User: The target is a bacterial multidrug transporter, possibly just one domain of it: MAKILITGTHGVEDPTKAGLTFIAAKGAKEAGHDVTISLLGDATILMKSAVRDSIVPVGLSPLKEIFQFSVDNKMPIFI

The starting nanobody, numbered sequentially, is: QVQLVESGGGLVQAGGSLRLSCTASGYIFSLLDMAWYRQAPGKERELVAAILSVGSIYYADSVKGRFTISRDNTKNTVSLQMDSLKPEDTAVYYCNASPWDYSDYTEHDFWGQGTQVTVSS

Folding the sequences together gives this model.
Amino acid sequence: MAKILITGTHGVEDPTKAGLTFIAAKGAKEAGHDVTISLLGDATILMKSAVRDSIVPVGLSPLKEIFQFSVDNKMPIFI
Amino acid sequence: QVQLVESGGGLVQAGGSLRLSCTASGYIFSLLDMAWYRQAPGKERELVAAILSVGSIYYADSVKGRFTISRDNTKNTVSLQMDSLKPEDTAVYYCNASPWDYSDYTEHDFWGQGTQVTVSS
């Protein structure tokens, strides 16, 4: 078990990289680690639900679903 | 509870400008995520612009380059400068405030009364 900080820096300008932040956090949490998420720069807009609900990363789940996994598993999200 | 009072709507000819203003009370303003939505008759309400407490800004594609959102934390106001107005911008514009609730990770939206913007051709 490790303490892991995952930092996201992309928002609406790069939907795939925006989604990868939360995919990486999900993977680390599923591996049994203590995961914290930090959103910086363009990624901070993702805290507005109307914005993140419109984002579907290419080849990945809608952002709202992978964001919700972090919330459901009580992974702290800081901005 | 957050109270929002909007002003600045009206009638304007296409190509003109309006500045909407919204004053918030009942919460620490610097912690509010602020936004403007609009709703035309028979259409769903849509997000026009947002400015988060941390300063991040979003614009809908239909208004980029024409609208500017700003906030003044000393006056507890959020403003929407609307330039190069088109008839398609005609709608009721709503001020929105969302204190982020970290205890349940949900937004709790508060809404103003709405102000009518009418753009004539």
């Amino acid at each position: 078990m490790a303490k892991i900080l995952i930092t996201g820096t992309h928002g609406v300008e790069d939907p795939t990289k925006a989604g990868l932040t939360f995919i990486a956090a999900k993977g680390a949490k599923e591996a049994g680690h203590d995961v914290t998420i930090s959103l910086l720069g363009d990624a901070t807009i993702l805290m507005k639900s109307a914005v993140r609900d419109s984002i579907v990363p290419v080849g990945l789940s809608p952002l709202k679903e992978i964001f919700q996994f972090s919330v459901d598993n009580k992974m702290p999200i800081f901005i | 509870q957050v109270q929002l009072v909007e002003s600045g709507g009206g009638l304007v000819q296409a190509g003109g400008s309006l500045r909407l203003s919204c004053t918030a009370s009942g919460y620490i303003f610097s912690l509010l995520d602020m936004a403007w939505y609009r709703q035309a008759p028979g259409k769903e309400r849509e997000l026009v612009a947002a400015i988060l407490s941390v300063g991040s800004i979003y614009y809908a594609d239909s208004v980029k380059g024409r609208f500017t959102i700003s906030r003044d934390n000393t006056k507890n106001t959020v403003s929407l400068q609307m330039d190069s107005l088109k008839p398609e911008d005609t709608a009721v514009y709503y001020c929105n405030a969302s204190p982020w609730d970290y205890s349940d990770y949900t937004e709790h939206d508060f809404w103003g009364q709405g102000t009518q913007v009418t753009v004539s051709s």

Expert: All structures here, and all verdicts on whether binding rises, falls or holds, are computed rather than measured.

User: The first design makes the replacement Y102→M in the binder's CDR3. Would that be a step backward?

Expert: The starting nanobody has no reliable pose, so Y102 has no assignable contacts. Yes, predicted binding worsens. The variant cannot be placed either, leaving the cause unclear, and the start remains the baseline.

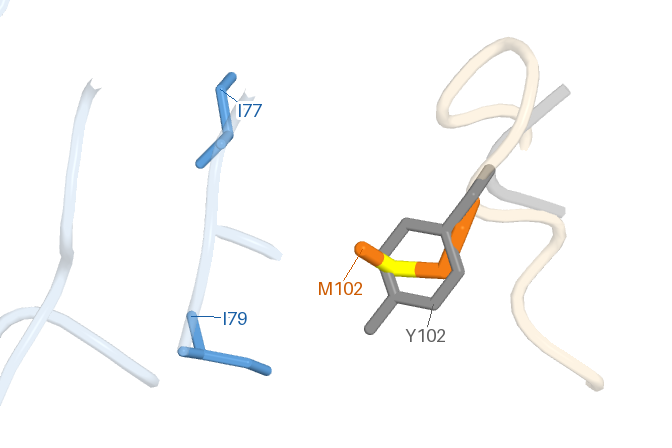
Y102→M near target I77 and I79, with the old side chain gray, the new one orange and target residues blue. In every panel, a dashed line is a polar contact in that particular model; the description keeps to bonds found in a majority of the models.

User: Is binding enhanced by L52→Y in CDR2 with E107→W in CDR3, again with no known contacts to start from?

Expert: No, it is predicted to diminish. The two aromatics bring no dependable pose, so no contact explains the decline. Neither is kept.

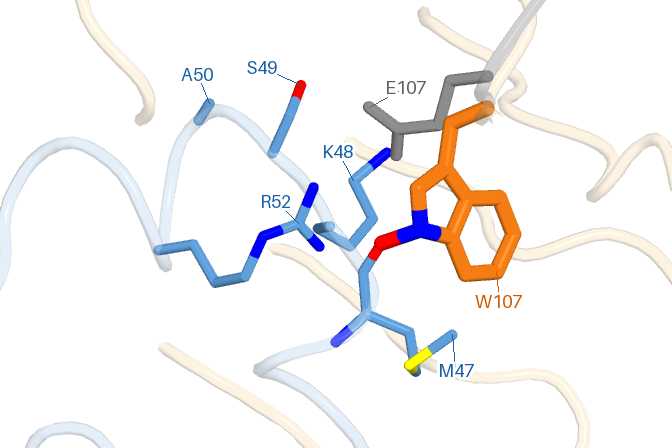
E107→W beside target M47, K48, S49, A50 and R52.

User: Does P99→F, in CDR3 of the same unplaced baseline, improve binding, or is it a liability?

Expert: It greatly improves predicted binding and becomes the baseline. The nanobody now has a defined pose, although F99 makes no lasting target contact. Proline restricts the backbone, so removing it may let CDR3 bring other residues into position.

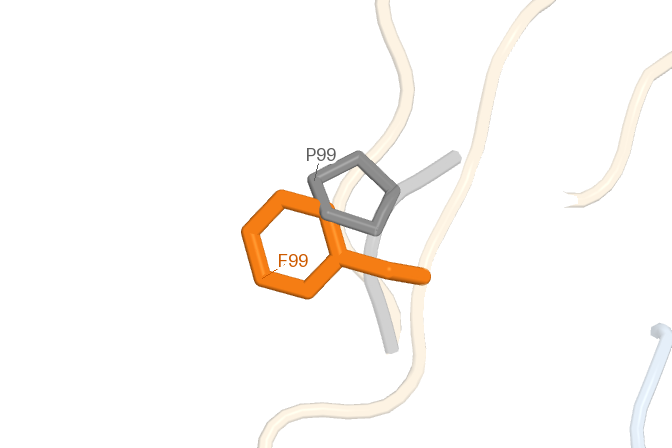
P99→F, with no target residue close enough to draw.

User: Binder S56 in CDR2 hydrogen-bonds to target T44, while H108 in CDR3 has no stable target contact. Good or bad for binding: S56→T with H108→Y?

Expert: Good, by prediction, and both are carried forward. T56 keeps the bond and also touches target I45, though binder V54 loses target I79. Threonine's extra methyl plausibly adds nonpolar contact while preserving the hydroxyl. Y108 stays clear of the target but could contribute indirectly.

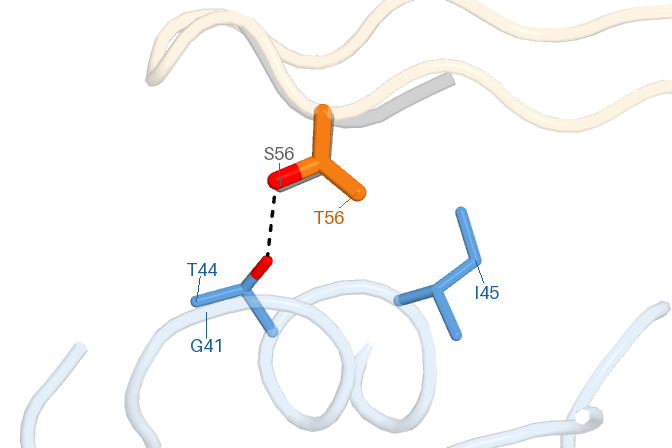
S56→T near target G41, T44 and I45.

User: Binder T56 now engages target T44 and I45, and binder E107 hydrogen-bonds to the side chain and backbone of target S49. Would T56→V with E107→T be a step backward?

Expert: Yes, modelled binding worsens sharply, and the pose becomes uncertain. Valine lacks threonine's hydroxyl, and threonine lacks glutamate's reach and charge, so lost hydrogen bonds at either site could be responsible. The baseline stands.

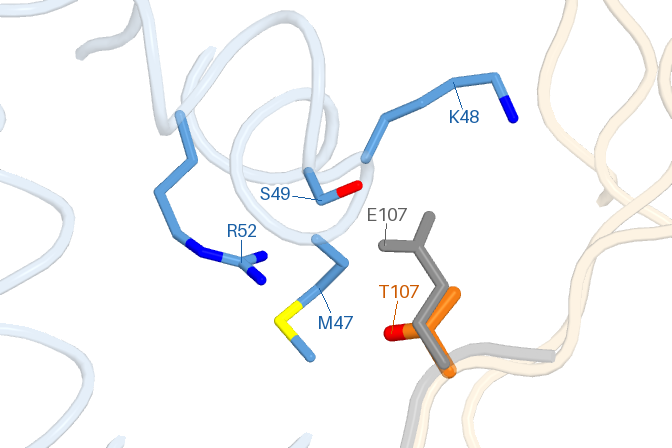
E107→T beside target M47, K48, S49 and R52.

User: In CDR3, Y102 rests against target I77, and T106 has no persistent target contact. Is binding enhanced by Y102→M with T106→I?

Expert: Yes, predicted binding is enhanced, making this the baseline. M102 still meets target I77, and I106 finds no steady partner. Binder T56 loses target I45 and binder Y58 loses target V12, so contacts do not explain the gain. Since Y102→M alone hurts the starting nanobody, either its context matters or I106 supplies the benefit.

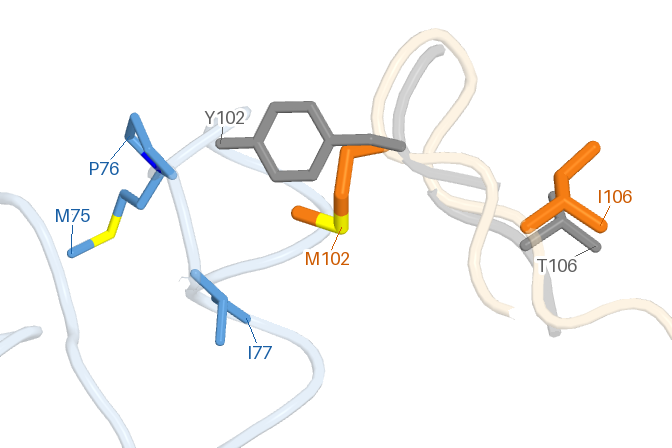
Y102→M and T106→I near target M75, P76 and I77.

User: Binder T56 bonds to target T44, and binder M102 touches target I77. Does reverting both, T56→S and M102→Y, improve binding, or is it a liability?

Expert: It's a predicted liability and is dropped. S56 keeps the bond, Y102 shifts to target M47, and binder L52 loses target T44. The fit may be looser, but neither replacement can be singled out.

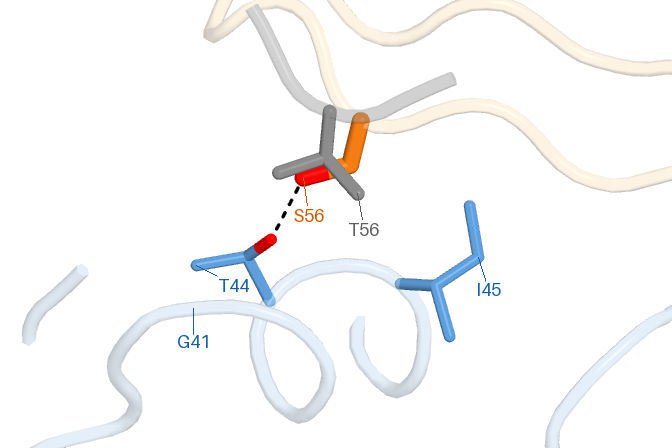
T56→S near target G41, T44 and I45.

User: L31 in CDR1 makes no sustained target contact. Good or bad for binding: L31→R?

Expert: Good, the predictions say, and it joins the baseline. R31 does not engage the target either, so the contacts offer no explanation. A charged side chain may simply suit this position better than a greasy one.

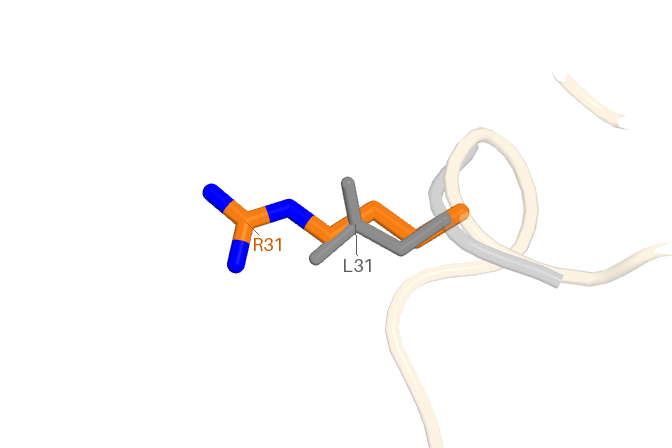
L31→R, with no target residue near enough to show.

User: N96 in CDR3 hydrogen-bonds to target K48. Would N96→W be a step backward?

Expert: Yes, computed binding worsens, so N96 stays. W96 lies against the lysine without that bond. Binder D33 gains a salt bridge to target K48, which binder L52 now touches too. However, framework Y37 and L47 lose target A50, and binder E107 fits less closely against target S49. The bulky ring probably displaces this neighboring patch.

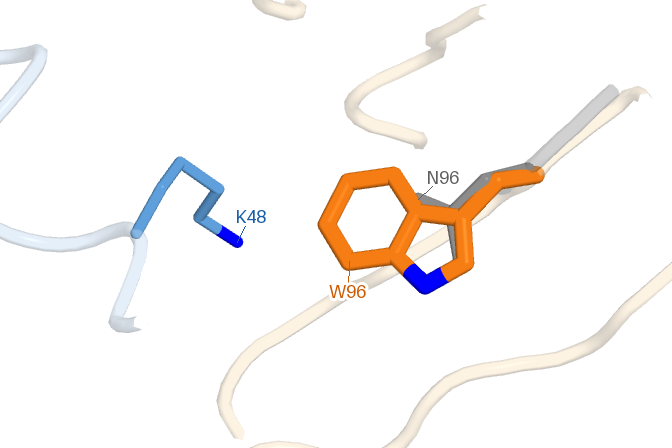
N96→W beside target K48.

User: Y58 in CDR2 touches target V12, I45 and V51 in this baseline, and S98 in CDR3 hydrogen-bonds to target K48. Is binding enhanced by Y58→F with S98→E?

Expert: No, it is greatly diminished in the model, and both are discarded. F58 loses target V12. E98 forms a salt bridge to target K48 and hydrogen bonds to target S49, but binder W100 and Y105 lose their bonds to the backbone of target M47 and M75, respectively. The longer glutamate may push CDR3 out of register, though the missing tyrosine hydroxyl could also matter.

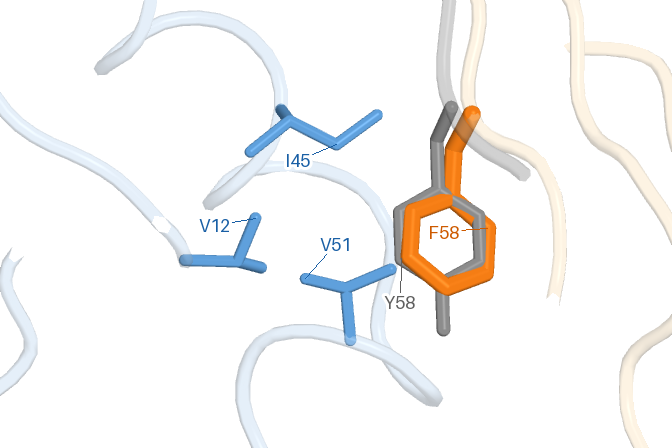
Y58→F among target V12, I45 and V51.

User: In CDR2, A50 has no regular target contact, while T56 bonds to target T44. Does A50→G with T56→I improve binding, or is it a liability?

Expert: It's a large predicted liability, so the baseline holds. I56 touches target G41 but cannot make the hydrogen bond, and G50 gains no contact. Losing the hydroxyl is a likely cost, and glycine may also loosen the strand supporting CDR2.

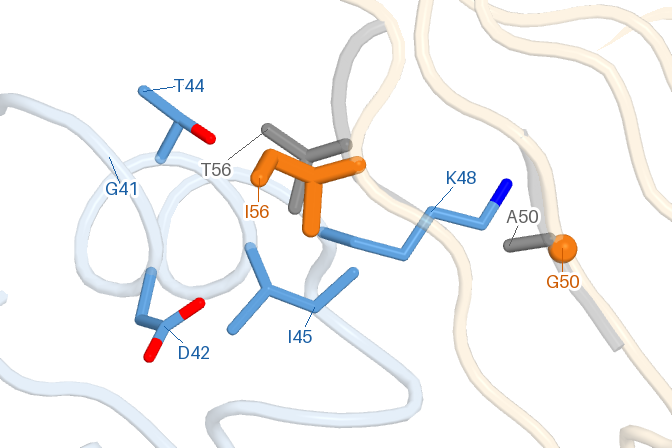
T56→I and A50→G near target G41, D42, T44, I45 and K48.

User: With R31 in place, binder T56 and M102 still meet target T44 and I77. Good or bad for binding this time: T56→S with M102→Y?

Expert: Bad again, by prediction, and not kept. S56 and Y102 retain those partners, but binder L52 loses target T44, and binder W100 loses its bond to target M47. L52 loses that contact in both reversions, suggesting a subtle shift in how CDR2 sits.

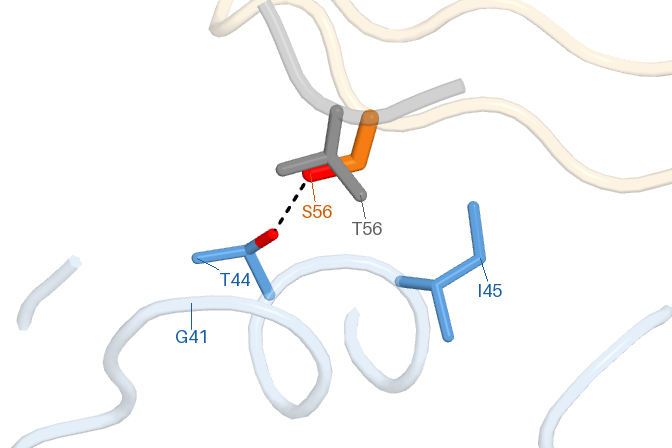
T56→S alongside target G41, T44 and I45.

User: In CDR3, Y105 lies against target V71, K74 and M75, hydrogen-bonding to the backbone of the latter two. Binder D109 forms a salt bridge with target K48. Would Y105→I with D109→E be a step backward?

Expert: Yes, predicted binding worsens greatly, and neither is retained. E109 preserves the salt bridge, but I105 reaches only target V71 and K74, without the backbone bonds. Binder E107 also sits less snugly on target S49. The lost tyrosine seems the likelier cause, although the longer acid may contribute.

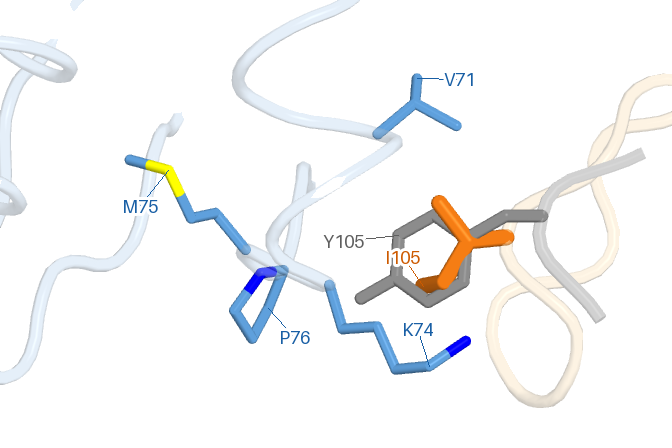
Y105→I near target V71, K74, M75 and P76.

User: W100 in CDR3 nestles against target M47, F67 and V71 and hydrogen-bonds to that methionine's backbone. Is binding enhanced by W100→Q?

Expert: No, computed binding is greatly diminished, so W100 stays. Q100 keeps both interactions with target M47 but loses F67 and V71. Binder Y105 moves from target K74 toward M47 and I77, while binder M102 loses target I77. Because the hydrogen bond survives, tryptophan's broad hydrophobic ring is probably what this patch needs.

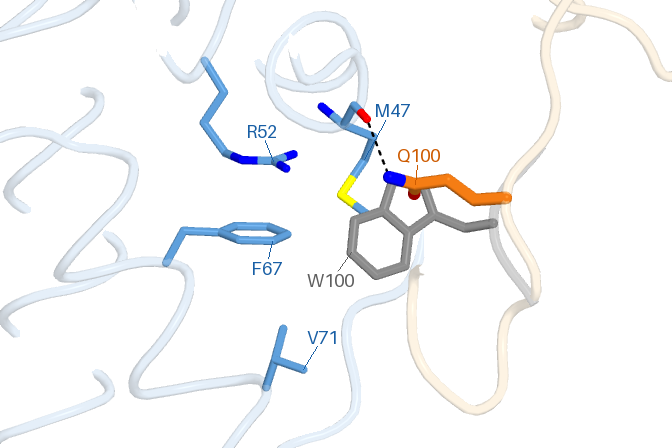
W100→Q among target M47, R52, F67 and V71.

User: Binder W100 and Y105 together cover target M47, F67, V71, K74 and M75. Does W100→D with Y105→S improve binding, or is it a liability?

Expert: It's a severe liability in the predictions and is dropped. No credible pose remains, presumably because two small polar side chains cannot cover the largely nonpolar surface beneath the rings.

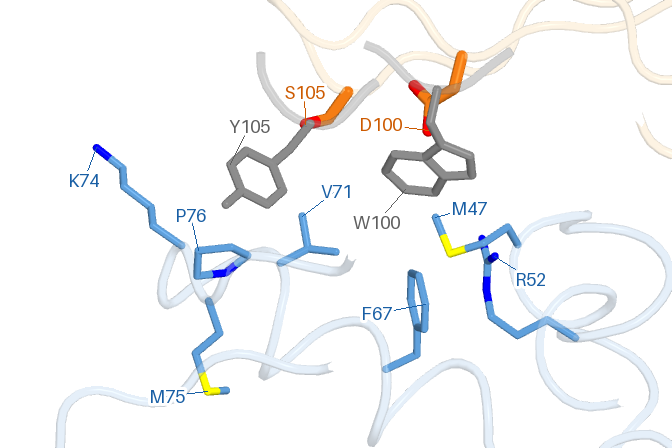
Y105→S and W100→D near target M47, F67, V71, K74 and M75.

User: Good or bad for binding: Y105→E alone, replacing the ring that meets target V71, K74 and M75?

Expert: Bad, as modelled, so Y105 remains. E105 only grazes that area. Binder W100 loses its bond to target M47, and binder M102 trades target I77 for F78. A flexible carboxylate seems a poor substitute for a ring whose hydroxyl can donate a hydrogen bond.

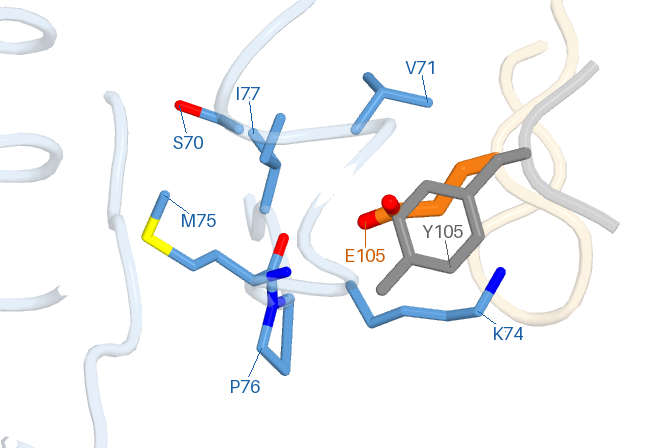
Y105→E near target S70, V71, K74, M75, P76 and I77.

User: Binder Y58 covers target V12, I45 and V51, while binder E107 bonds to target S49. Would Y58→L with E107→A be a step backward?

Expert: Yes, expected binding falls steeply, and the nanobody cannot be placed reliably. Leucine offers less surface, and alanine's side chain cannot hydrogen-bond, so either could be responsible. The baseline is unchanged.

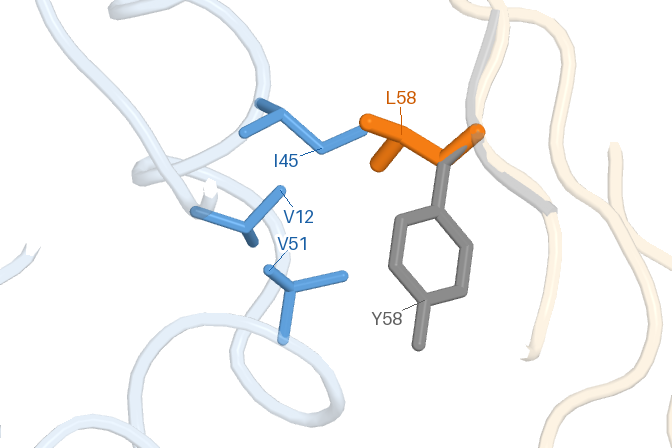
Y58→L, laid onto the baseline's pose, near target V12, I45 and V51.

User: Which design is best overall?

Expert: The one carrying L31→R, S56→T, P99→F, Y102→M, T106→I and H108→Y. It has a confidently modelled interface and is predicted to bind far better than the start: QVQLVESGGGLVQAGGSLRLSCTASGYIFSRLDMAWYRQAPGKERELVAAILSVGTIYYADSVKGRFTISRDNTKNTVSLQMDSLKPEDTAVYYCNASFWDMSDYIEYDFWGQGTQVTVSS

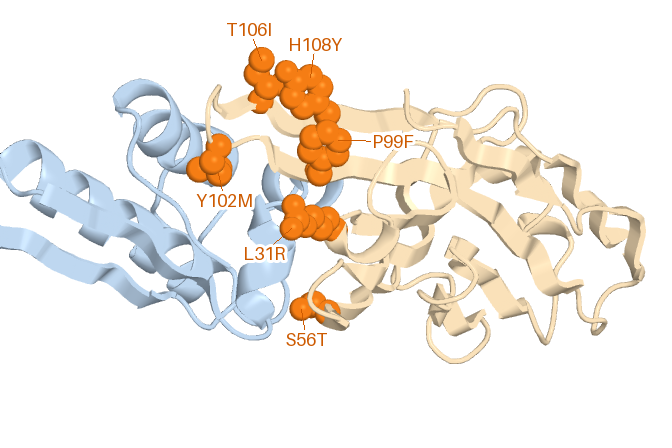
The whole final complex, with the target pale blue, the binder pale orange and side chains that differ from the start as orange spheres.

User: What does this target want from a binder?

Expert: The predictions favor aromatics on its nonpolar patches: binder W100 on target M47, F67 and V71, binder Y105 on target V71, K74 and M75, and probably binder Y58 on target V12, I45 and V51. Around these, binder L52 and V54 meet target T44, binder M102 meets target I77, and framework Y37 and L47 cover target A50.

They also favor well-sized polar partners: binder N96, S98 and D109 around target K48, a hydroxyl at binder position 56 for target T44, and binder E107 for target S49. Except for N96, that evidence comes from paired replacements. Away from the contacts, binder F99 and R31 each help.

The predictions argue against shrinking the aromatics, removing those hydrogen bonds, or crowding target K48 with larger side chains, even when doing so adds a salt bridge.